# Side-chain changes in a minibinder against a DUF6283 family protein

The target was a DUF6283 family protein from Mycobacteriales, possibly a single domain of it: MTIRKPAQRPCQSCPYRRDVSSGIWAAEEYAKLRAYDRETAAQPVGLFQCHQADAASPGRRICAGWAGCHGYELLALRLAVVDGRIDAETFQAAANYRSPVPLFHSGADAADHGQAGIDNPSPSA

The starting design was a helical minibinder of 65 residues: MKKGGKMSEESWEEIKKKLKEIFRRAKETGNREETEESFKKLLKEAEKKFKSKEFLEVLLEVLKE

Modelled complex:
Amino acid sequence: MTIRKPAQRPCQSCPYRRDVSSGIWAAEEYAKLRAYDRETAAQPVGLFQCHQADAASPGRRICAGWAGCHGYELLALRLAVVDGRIDAETFQAAANYRSPVPLFHSGADAADHGQAGIDNPSPSA
Amino acid sequence: MKKGGKMSEESWEEIKKKLKEIFRRAKETGNREETEESFKKLLKEAEKKFKSKEFLEVLLEVLKE
């Protein structure tokens, strides 16, 4: 029902974190991240939401890593405020979100990192 | 008719008006597909004349009323 502002920090499994393990997600989920690098008008319309919200809080949060990586250029974020799905405060929190941990610079970088663990599942340190 | 000297200024105000109308229709109709199409079209128009950050400023201005 209610879409909430990003958490203070990206979750441990967030694909946008530079320190995240590779291969946690399915390949097609990583591939979706690349589309958010497009020009705003050509991006997907769907909000990227974190599923890790605690069960006591109804609704989902906007993904902090997604908001931090892509910021105010996100079409989905702009559409959500135009549609009234989020209010202006939530929009600004996501648009101005700054991650306390390092993020990849693009959806492509995040996807390349995550997919590397799938294609080459060699855990050799 | 005219070719006013401030074409970009007129375009800015026209885009702002169109954005306000999109907000109004979105609230009145709840038609997300219409809103998506209208907003994407406006963004493509705005990108021809303005950078993404400039359009964001207009959006924030409209949100403040």
């Amino acid at each position: 029902m209610t879409i909430r502002k990003p958490a203070q920090r990206p979750c441990q499994s967030c694909p946008y974190r530079r320190d995240v393990s590779s291969g946690i997600w399915a390949a097609e989920e990583y591939a979706k991240l690349r589309a958010y690098d497009r020009e705003t008008a050509a991006q997907p319309v769907g909000l990227f939401q974190c599923h890790q919200a605690d069960a006591a809080s109804p609704g989902r949060r906007i993904c902090a890593g997604w908001a931090g990586c892509h910021g105010y250029e996100l079409l989905a974020l702009r559409l959500a405020v135009v549609d009234g799905r989020i209010d202006a405060e939530t929009f600004q929190a996501a648009a101005n979100y700054r991650s306390p941990v390092p993020l990849f610079h693009s959806g492509a970088d995040a996807a390349d990192h995550g997919q590397a663990g799938i294609d080459n599942p060699s855990p050799s340190a | 008719m005219k070719k006013g000297g401030k074409m970009s200024e007129e375009s800015w105000e026209e885009i702002k008006k169109k954005l306000k109308e999109i907000f109004r229709r979105a609230k009145e109709t709840g038609n997300r597909e219409e809103t998506e199409e209208s907003f994407k079209k406006l963004l493509k128009e705005a990108e021809k004349k303005f950078k993404s950050k400039e359009f964001l400023e207009v959006l924030l201005e409209v949100l403040k009323e």

The site on the target combined hydrophobic residues in helices (Ala41, Leu75, Leu79, Val81, Val82 and Phe91) with the charged Arg78 and Asp83. Loops contributed Glu39, Val45, Tyr72, Glu73 and Arg85. The binder met this surface mainly with its second and third helices, and every change below was made to the binder. All structures and binding effects are model predictions, and experiments might show otherwise.

## Threonine in place of Phe23

Carrying threonine at 23, the binder was predicted to bind about as well as the starting design, which was kept. In the first helix, the phenylalanine had rested on the target's Val82, which threonine only grazed. Binder Ala26 gained contact with target Asp83, and the large ring seemed dispensable.

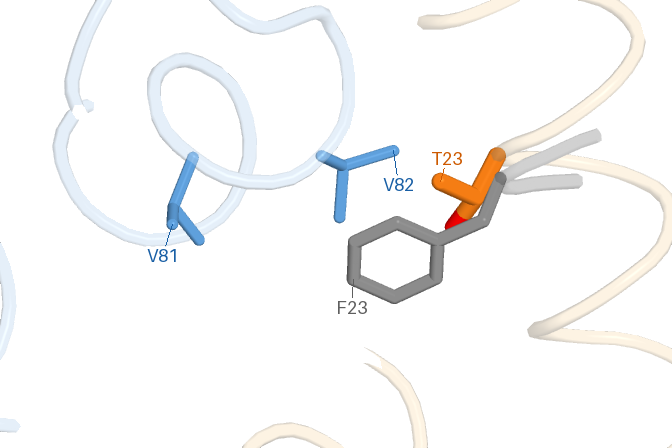
Threonine (orange) in place of Phe23 (gray), near the target's Val81 and Val82 (blue). Each close-up shows one of several predicted models, with close polar atoms joined by dashes; the text goes by what most predictions agree on, which may be fewer bonds.

## Histidine in place of Leu43

With histidine at 43, predicted binding came out weaker than for the best design so far. This second-helix leucine had lain against the target's Ala41, whereas histidine met Thr40 and hydrogen-bonded to Arg78. The new bond may not have repaid the loss of a hydrophobic contact.

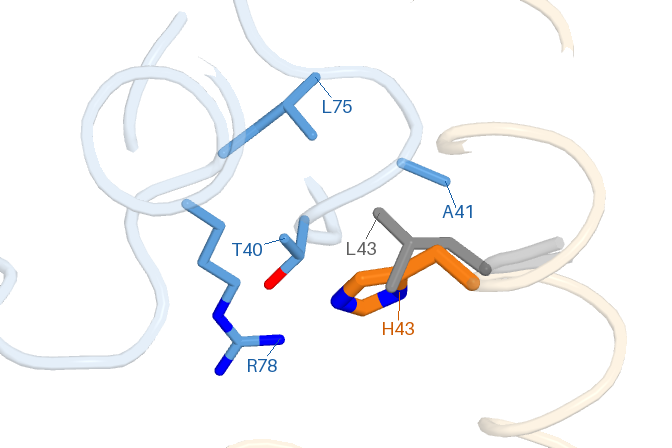
Histidine in place of Leu43, with target Thr40, Ala41 and Arg78.

## Aspartate in place of Phe55

Carrying aspartate at 55, the modelled complex appeared far less stable, and the binder could not be placed reliably. The third-helix phenylalanine had only brushed the target's Arg78, so that contact hardly explained the loss. A charge here may have disturbed the binder's own packing.

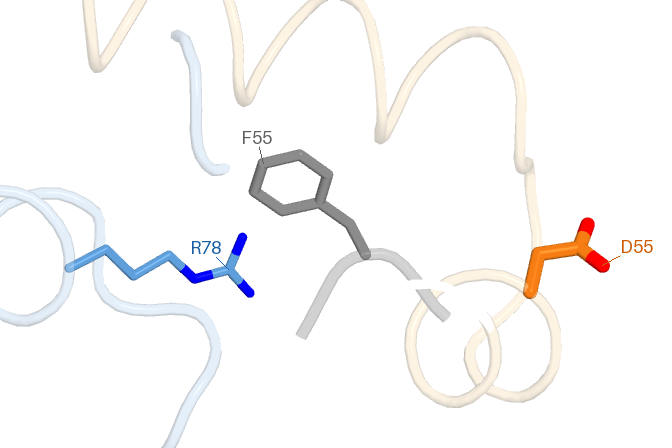
Aspartate in place of Phe55, overlaid on the earlier pose beside target Arg78.

## Alanine, isoleucine, arginine and methionine in place of Arg32, Glu36, Lys40 and Leu43

Carrying these four second-helix changes, the binder was predicted to be weaker. Ala32 gave up a like-charge contact with the target's Arg85, while Ile36 kept those with Val45 and Leu79. Arg40 hydrogen-bonded to the target backbone at Ala41 and Gln43, and Met43 added a contact with Arg78. These mostly favorable-looking contacts left the decline unexplained.

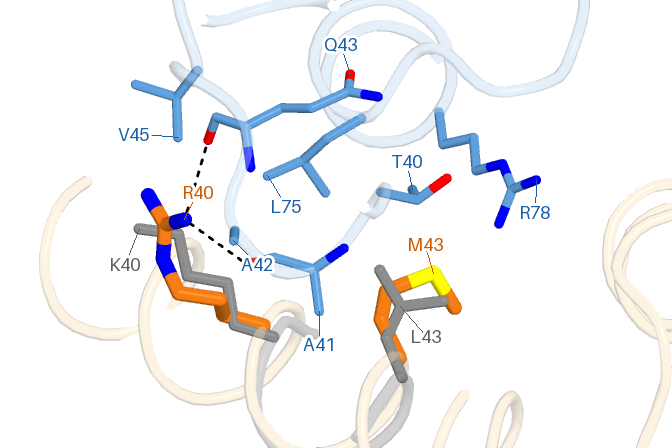
Arginine and methionine in place of Lys40 and Leu43, near target Ala41, Gln43 and Arg78.

## Asparagine in place of Glu47

With asparagine at 47, computed binding came out about equal to the best design so far, and the change was not kept. The second-helix glutamate had sat near the target's Glu39, while asparagine made no lasting contact. Any repulsion between the two acids was probably minor.

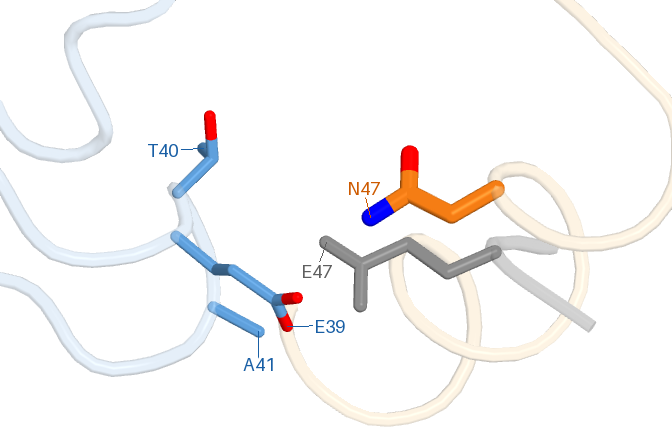
Asparagine in place of Glu47, near target Glu39.

## Leucine, valine, arginine and tyrosine in place of Phe23, Ala26, Thr35 and Phe55

Carrying these changes, the predicted complex appeared much less stable and had no dependable pose. The first three positions had faced the target's Val82 and Asp83. Larger side chains at 26 and 35 may have crowded that patch, although this step isolated no cause.

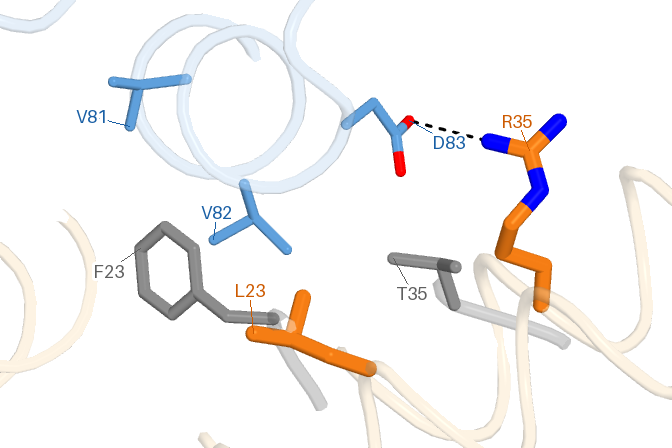
Arginine and leucine in place of Thr35 and Phe23, near target Val82 and Asp83.

## Tyrosine, aspartate, isoleucine and glycine in place of Arg32, Glu36, Glu47 and Ser52

Carrying this set, the binder was predicted to be far weaker, and it docked differently. Binder Ile47 now lay on the target's Arg78, Leu79 and Val82, and Tyr32 on Asp83 and Gly84. Asp36 lost the contacts with target Val45 and Leu79, and Gly52 exchanged the serine's hydrogen bond to Arg78 for a backbone bond to Glu73. The new hydrophobic residue may have encouraged a poorer arrangement.

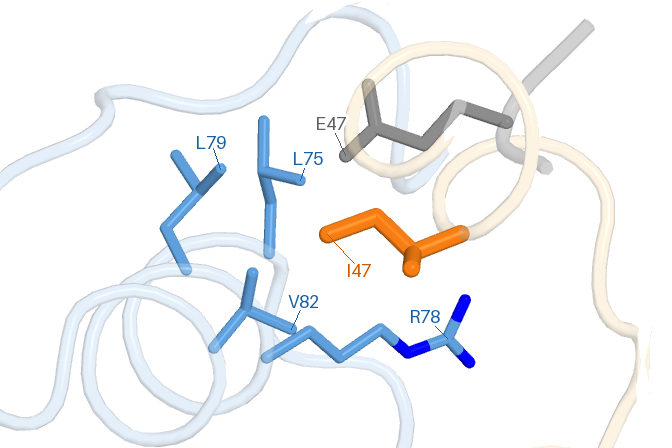
Isoleucine in place of Glu47 near target Arg78, Leu79 and Val82, with the old binder overlaid on the new pose.

## Tyrosine, leucine, glycine and glutamate in place of Phe23, Glu36, Phe39 and Lys40

With these changes, predicted binding came out far weaker, and no convincing pose emerged. In the second helix, Phe39 had spanned the target's Leu75, Arg78, Leu79 and Val82. Glycine removes that ring and tends to destabilize helices, making it a plausible but unproven cause.

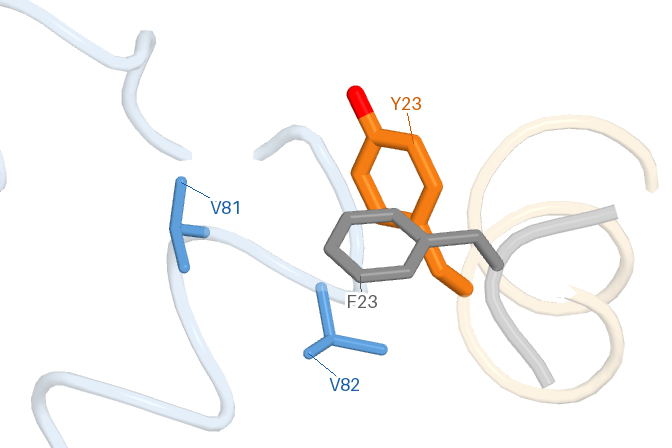
Tyrosine in place of Phe23, overlaid on the earlier pose near target Val81 and Val82.

## Glycine, tyrosine, glutamate and histidine in place of Ala26, Arg32, Leu43 and Phe55

Carrying these changes, the modelled complex appeared far less stable, with the binder's position uncertain. Leu43, previously against the target's Ala41, and Phe55 both became polar. Each had fared poorly with a polar replacement before, though their shares here could not be separated.

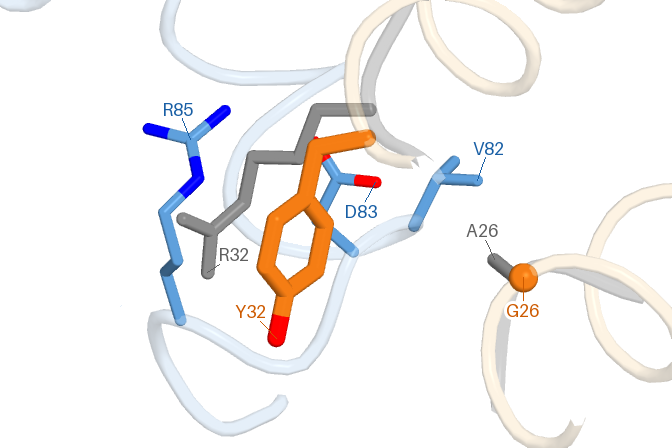
Tyrosine and glycine in place of Arg32 and Ala26, overlaid on the earlier pose near target Val82, Asp83 and Arg85.

## Alanine in place of Phe55

Carrying alanine at 55, the binder was expected to be weaker than the best design so far. The faint contact with the target's Arg78 disappeared, although binder Leu56 now reached that residue. Alanine cost less than aspartate had, suggesting that both bulk and hydrophobicity mattered here.

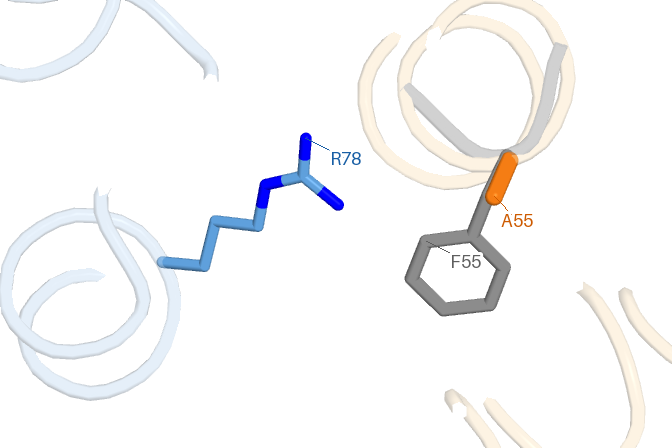
Alanine in place of Phe55, beside target Arg78.

## Isoleucine, tryptophan, asparagine and arginine in place of Phe23, Ala26, Arg32 and Ser52

With this combination, computed binding came out much weaker, without a trustworthy pose. Tryptophan may have been too large where alanine had skimmed the target's Val82 and Asp83. Arginine at 52 also brought positive charge toward the target's Arg78, the serine's hydrogen-bond partner. Neither explanation was isolated.

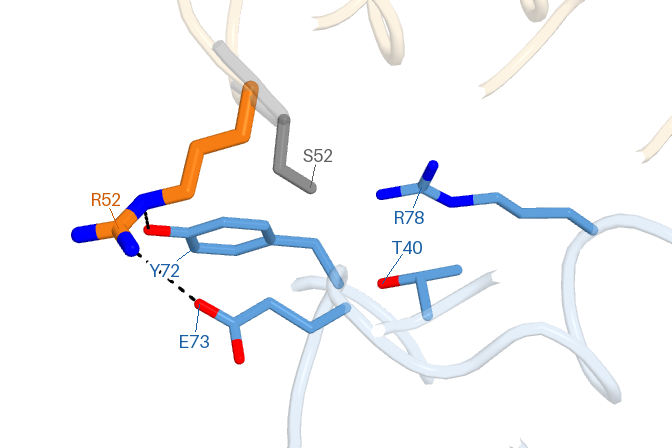
Arginine in place of Ser52, near target Tyr72, Glu73 and Arg78.

## Arginine in place of Thr35

Carrying arginine at 35, the predicted complex appeared far less stable. The second-helix threonine had touched the target's Asp83, and arginine formed a salt bridge with it. However, binder Ser52 lost its hydrogen bond to target Arg78, and binder Leu59 left target Phe91. Accommodating the long side chain may have unsettled the third helix's fit.

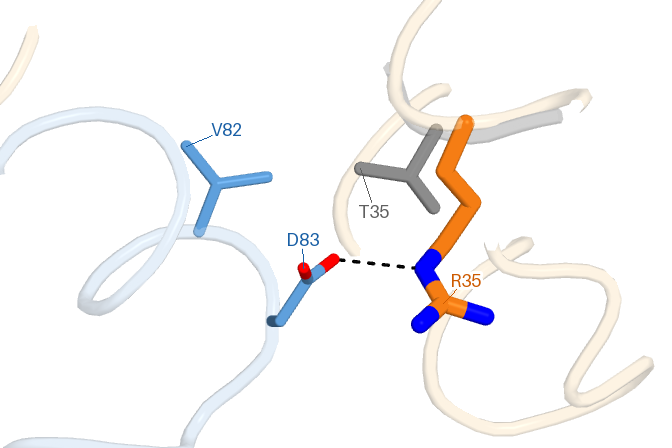
Arginine in place of Thr35, near target Val82 and Asp83.

## Histidine in place of Leu56

Carrying histidine at 56, the binder was predicted to be stronger, and it became the best design so far. Both side chains lay against the target's Tyr72 and Phe91, but binder Ser52 now also hydrogen-bonded to target Glu73, and binder Phe55 settled against target Arg78. A flat, polar ring may have suited the aromatic pair better and seated the third helix more closely.

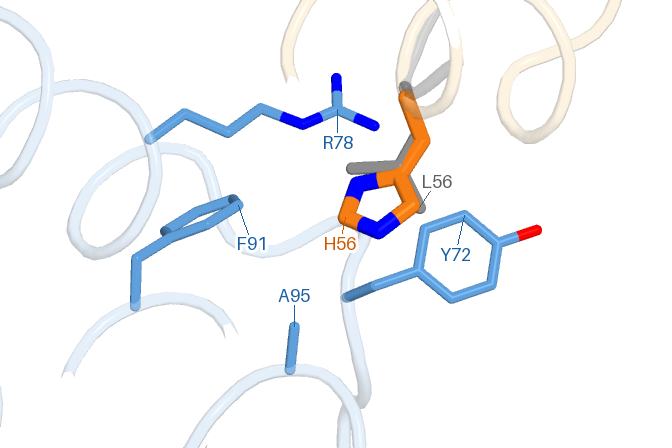
Histidine in place of Leu56, near target Tyr72 and Phe91.

## Lysine in place of Ser52

With lysine at 52, predicted binding came out level with the His56 design, which was retained. The third-helix serine had hydrogen-bonded to the target's Glu73 and Arg78, whereas lysine simply leaned on Glu73. Those bonds were apparently replaceable, perhaps offset by the attraction of opposite charges.

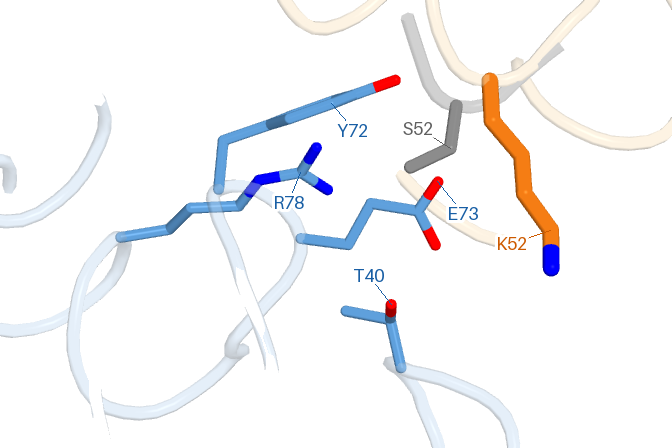
Lysine in place of Ser52, near target Glu73 and Arg78.

## Phenylalanine in place of Leu59

Carrying phenylalanine at 59, the modelled complex appeared as stable as the best design so far, and leucine stayed. The ring kept this third-helix position's contacts with the target's Arg78 and Phe91 and added Val81 and Val82. Binder Ser52 lost its bond to target Arg78 and binder Leu60 left target Gln92, possibly cancelling the gain.

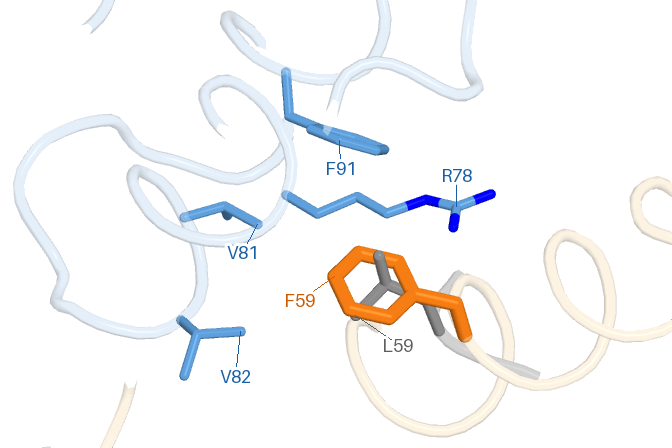
Phenylalanine in place of Leu59, with target Arg78, Val81, Val82 and Phe91.

## Valine in place of Leu60

Carrying valine at 60, the binder was predicted to be no different in strength, and the change was set aside. In the third helix, leucine had covered the target's Phe91 and Gln92, while valine scarcely reached Phe91. Binder Ser52 also lost its bond to target Glu73. These contacts seemed to contribute little.

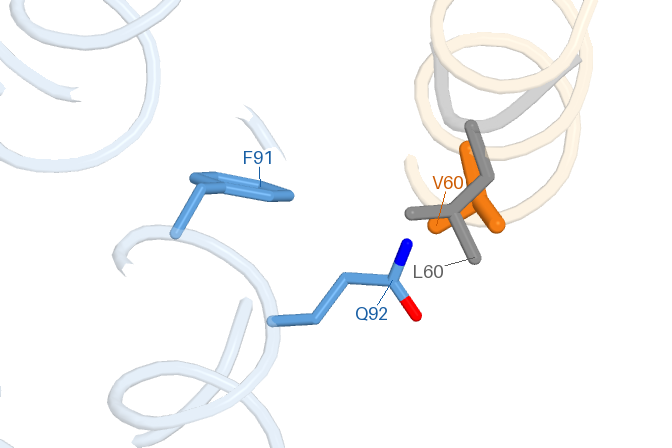
Valine in place of Leu60, near target Phe91 and Gln92.

## Asparagine, arginine, lysine and serine in place of Met1, Lys40, Ser52 and Glu61

With these changes, predicted binding came out stronger, and all four were carried forward. Arg40 stayed on the target's Leu75 and added hydrogen bonds to the backbone of Ala41 and Gln43. Lys52 replaced the serine's hydrogen bonds with a salt bridge to target Glu73. Positions 1 and 61 made no lasting target contact. No single change could be credited, since Lys52 alone had been neutral and Arg40 had earlier appeared in a weaker combination.

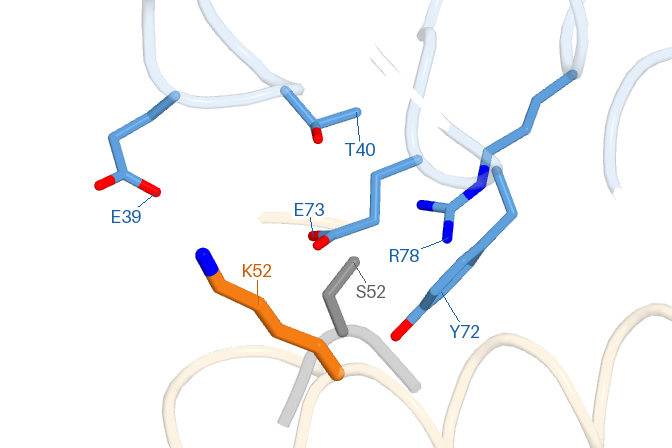
Lysine in place of Ser52, with target Tyr72, Glu73 and Arg78.

## Leucine in place of His56

Carrying leucine at 56 again, the modelled complex appeared far less stable than the best design so far. Leucine still touched the target's Tyr72 and Phe91, but binder Phe55 lost its hold on target Arg78. This mirrored the earlier step and supported the inference that histidine helped to seat the helix.

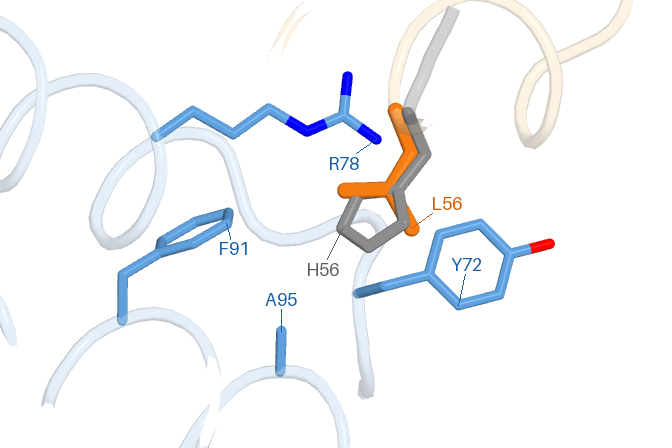
Leucine in place of His56, near target Tyr72, Arg78 and Phe91.

## Phenylalanine, glutamine, arginine and proline in place of Leu43, Lys52, Lys53 and Leu60

Carrying these changes, the binder was predicted to be far weaker and had no well-defined pose. Glutamine could not keep the salt bridge to the target's Glu73, and phenylalanine added bulk beside its Thr40 and Ala41. Proline may have broken the third helix where it faced target Phe91, but the effects were inseparable.

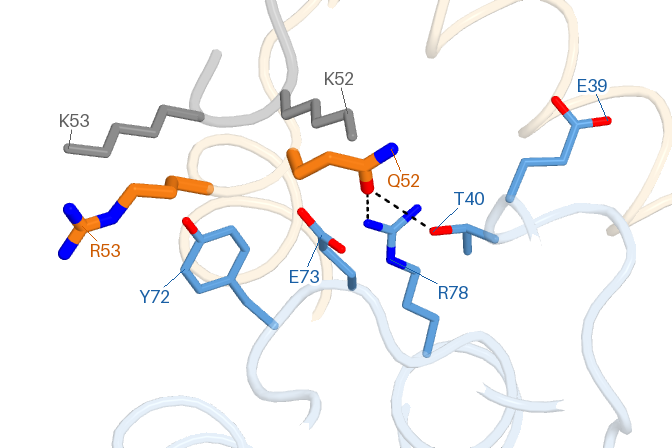
Glutamine and arginine in place of Lys52 and Lys53, near target Tyr72 and Glu73.

## What the target asked of a binder

The best design overall carried Asn1, Arg40, Lys52, His56 and Ser61: NKKGGKMSEESWEEIKKKLKEIFRRAKETGNREETEESFRKLLKEAEKKFKKKEFHEVLLSVLKE

Its interface was modelled with confidence, and it was predicted to bind far better than the starting design.

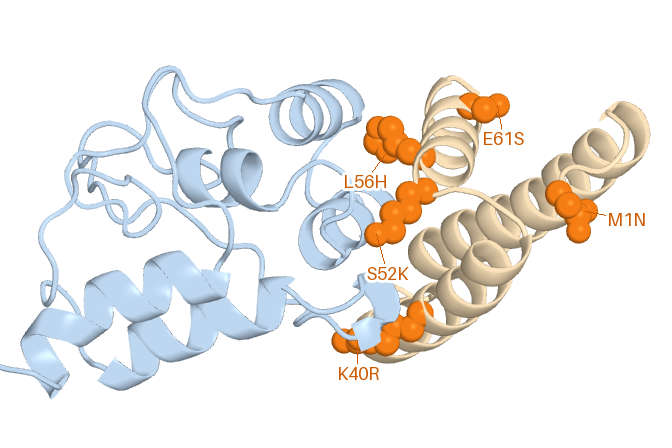
The final complex, with the target pale blue, the binder pale orange and the changed side chains as orange spheres.

The predictions most clearly favored histidine over leucine at binder position 56, against the target's Tyr72 and Phe91. They also favored a large hydrophobic residue at 55 and leucine over histidine at 43. Binder Phe39, Leu59 and Leu63 covered the target's hydrophobic surface from Leu75 to Phe91, although Phe39 was never changed alone and Leu63 never at all. Binder Arg40, bonded to the target backbone, and Lys52, paired with target Glu73, were supported only as part of a group. Positions 23, 47, 59 and 60 each tolerated a replacement without predicted gain.

The predictions argued against arginine at 35, a small or acidic residue at 55 and, less directly, glycine or proline within the contacting helices. A new salt bridge or hydrogen bond was no guarantee of improvement, and the predictions seemed to favor side chains that preserved the fit of the surrounding helices.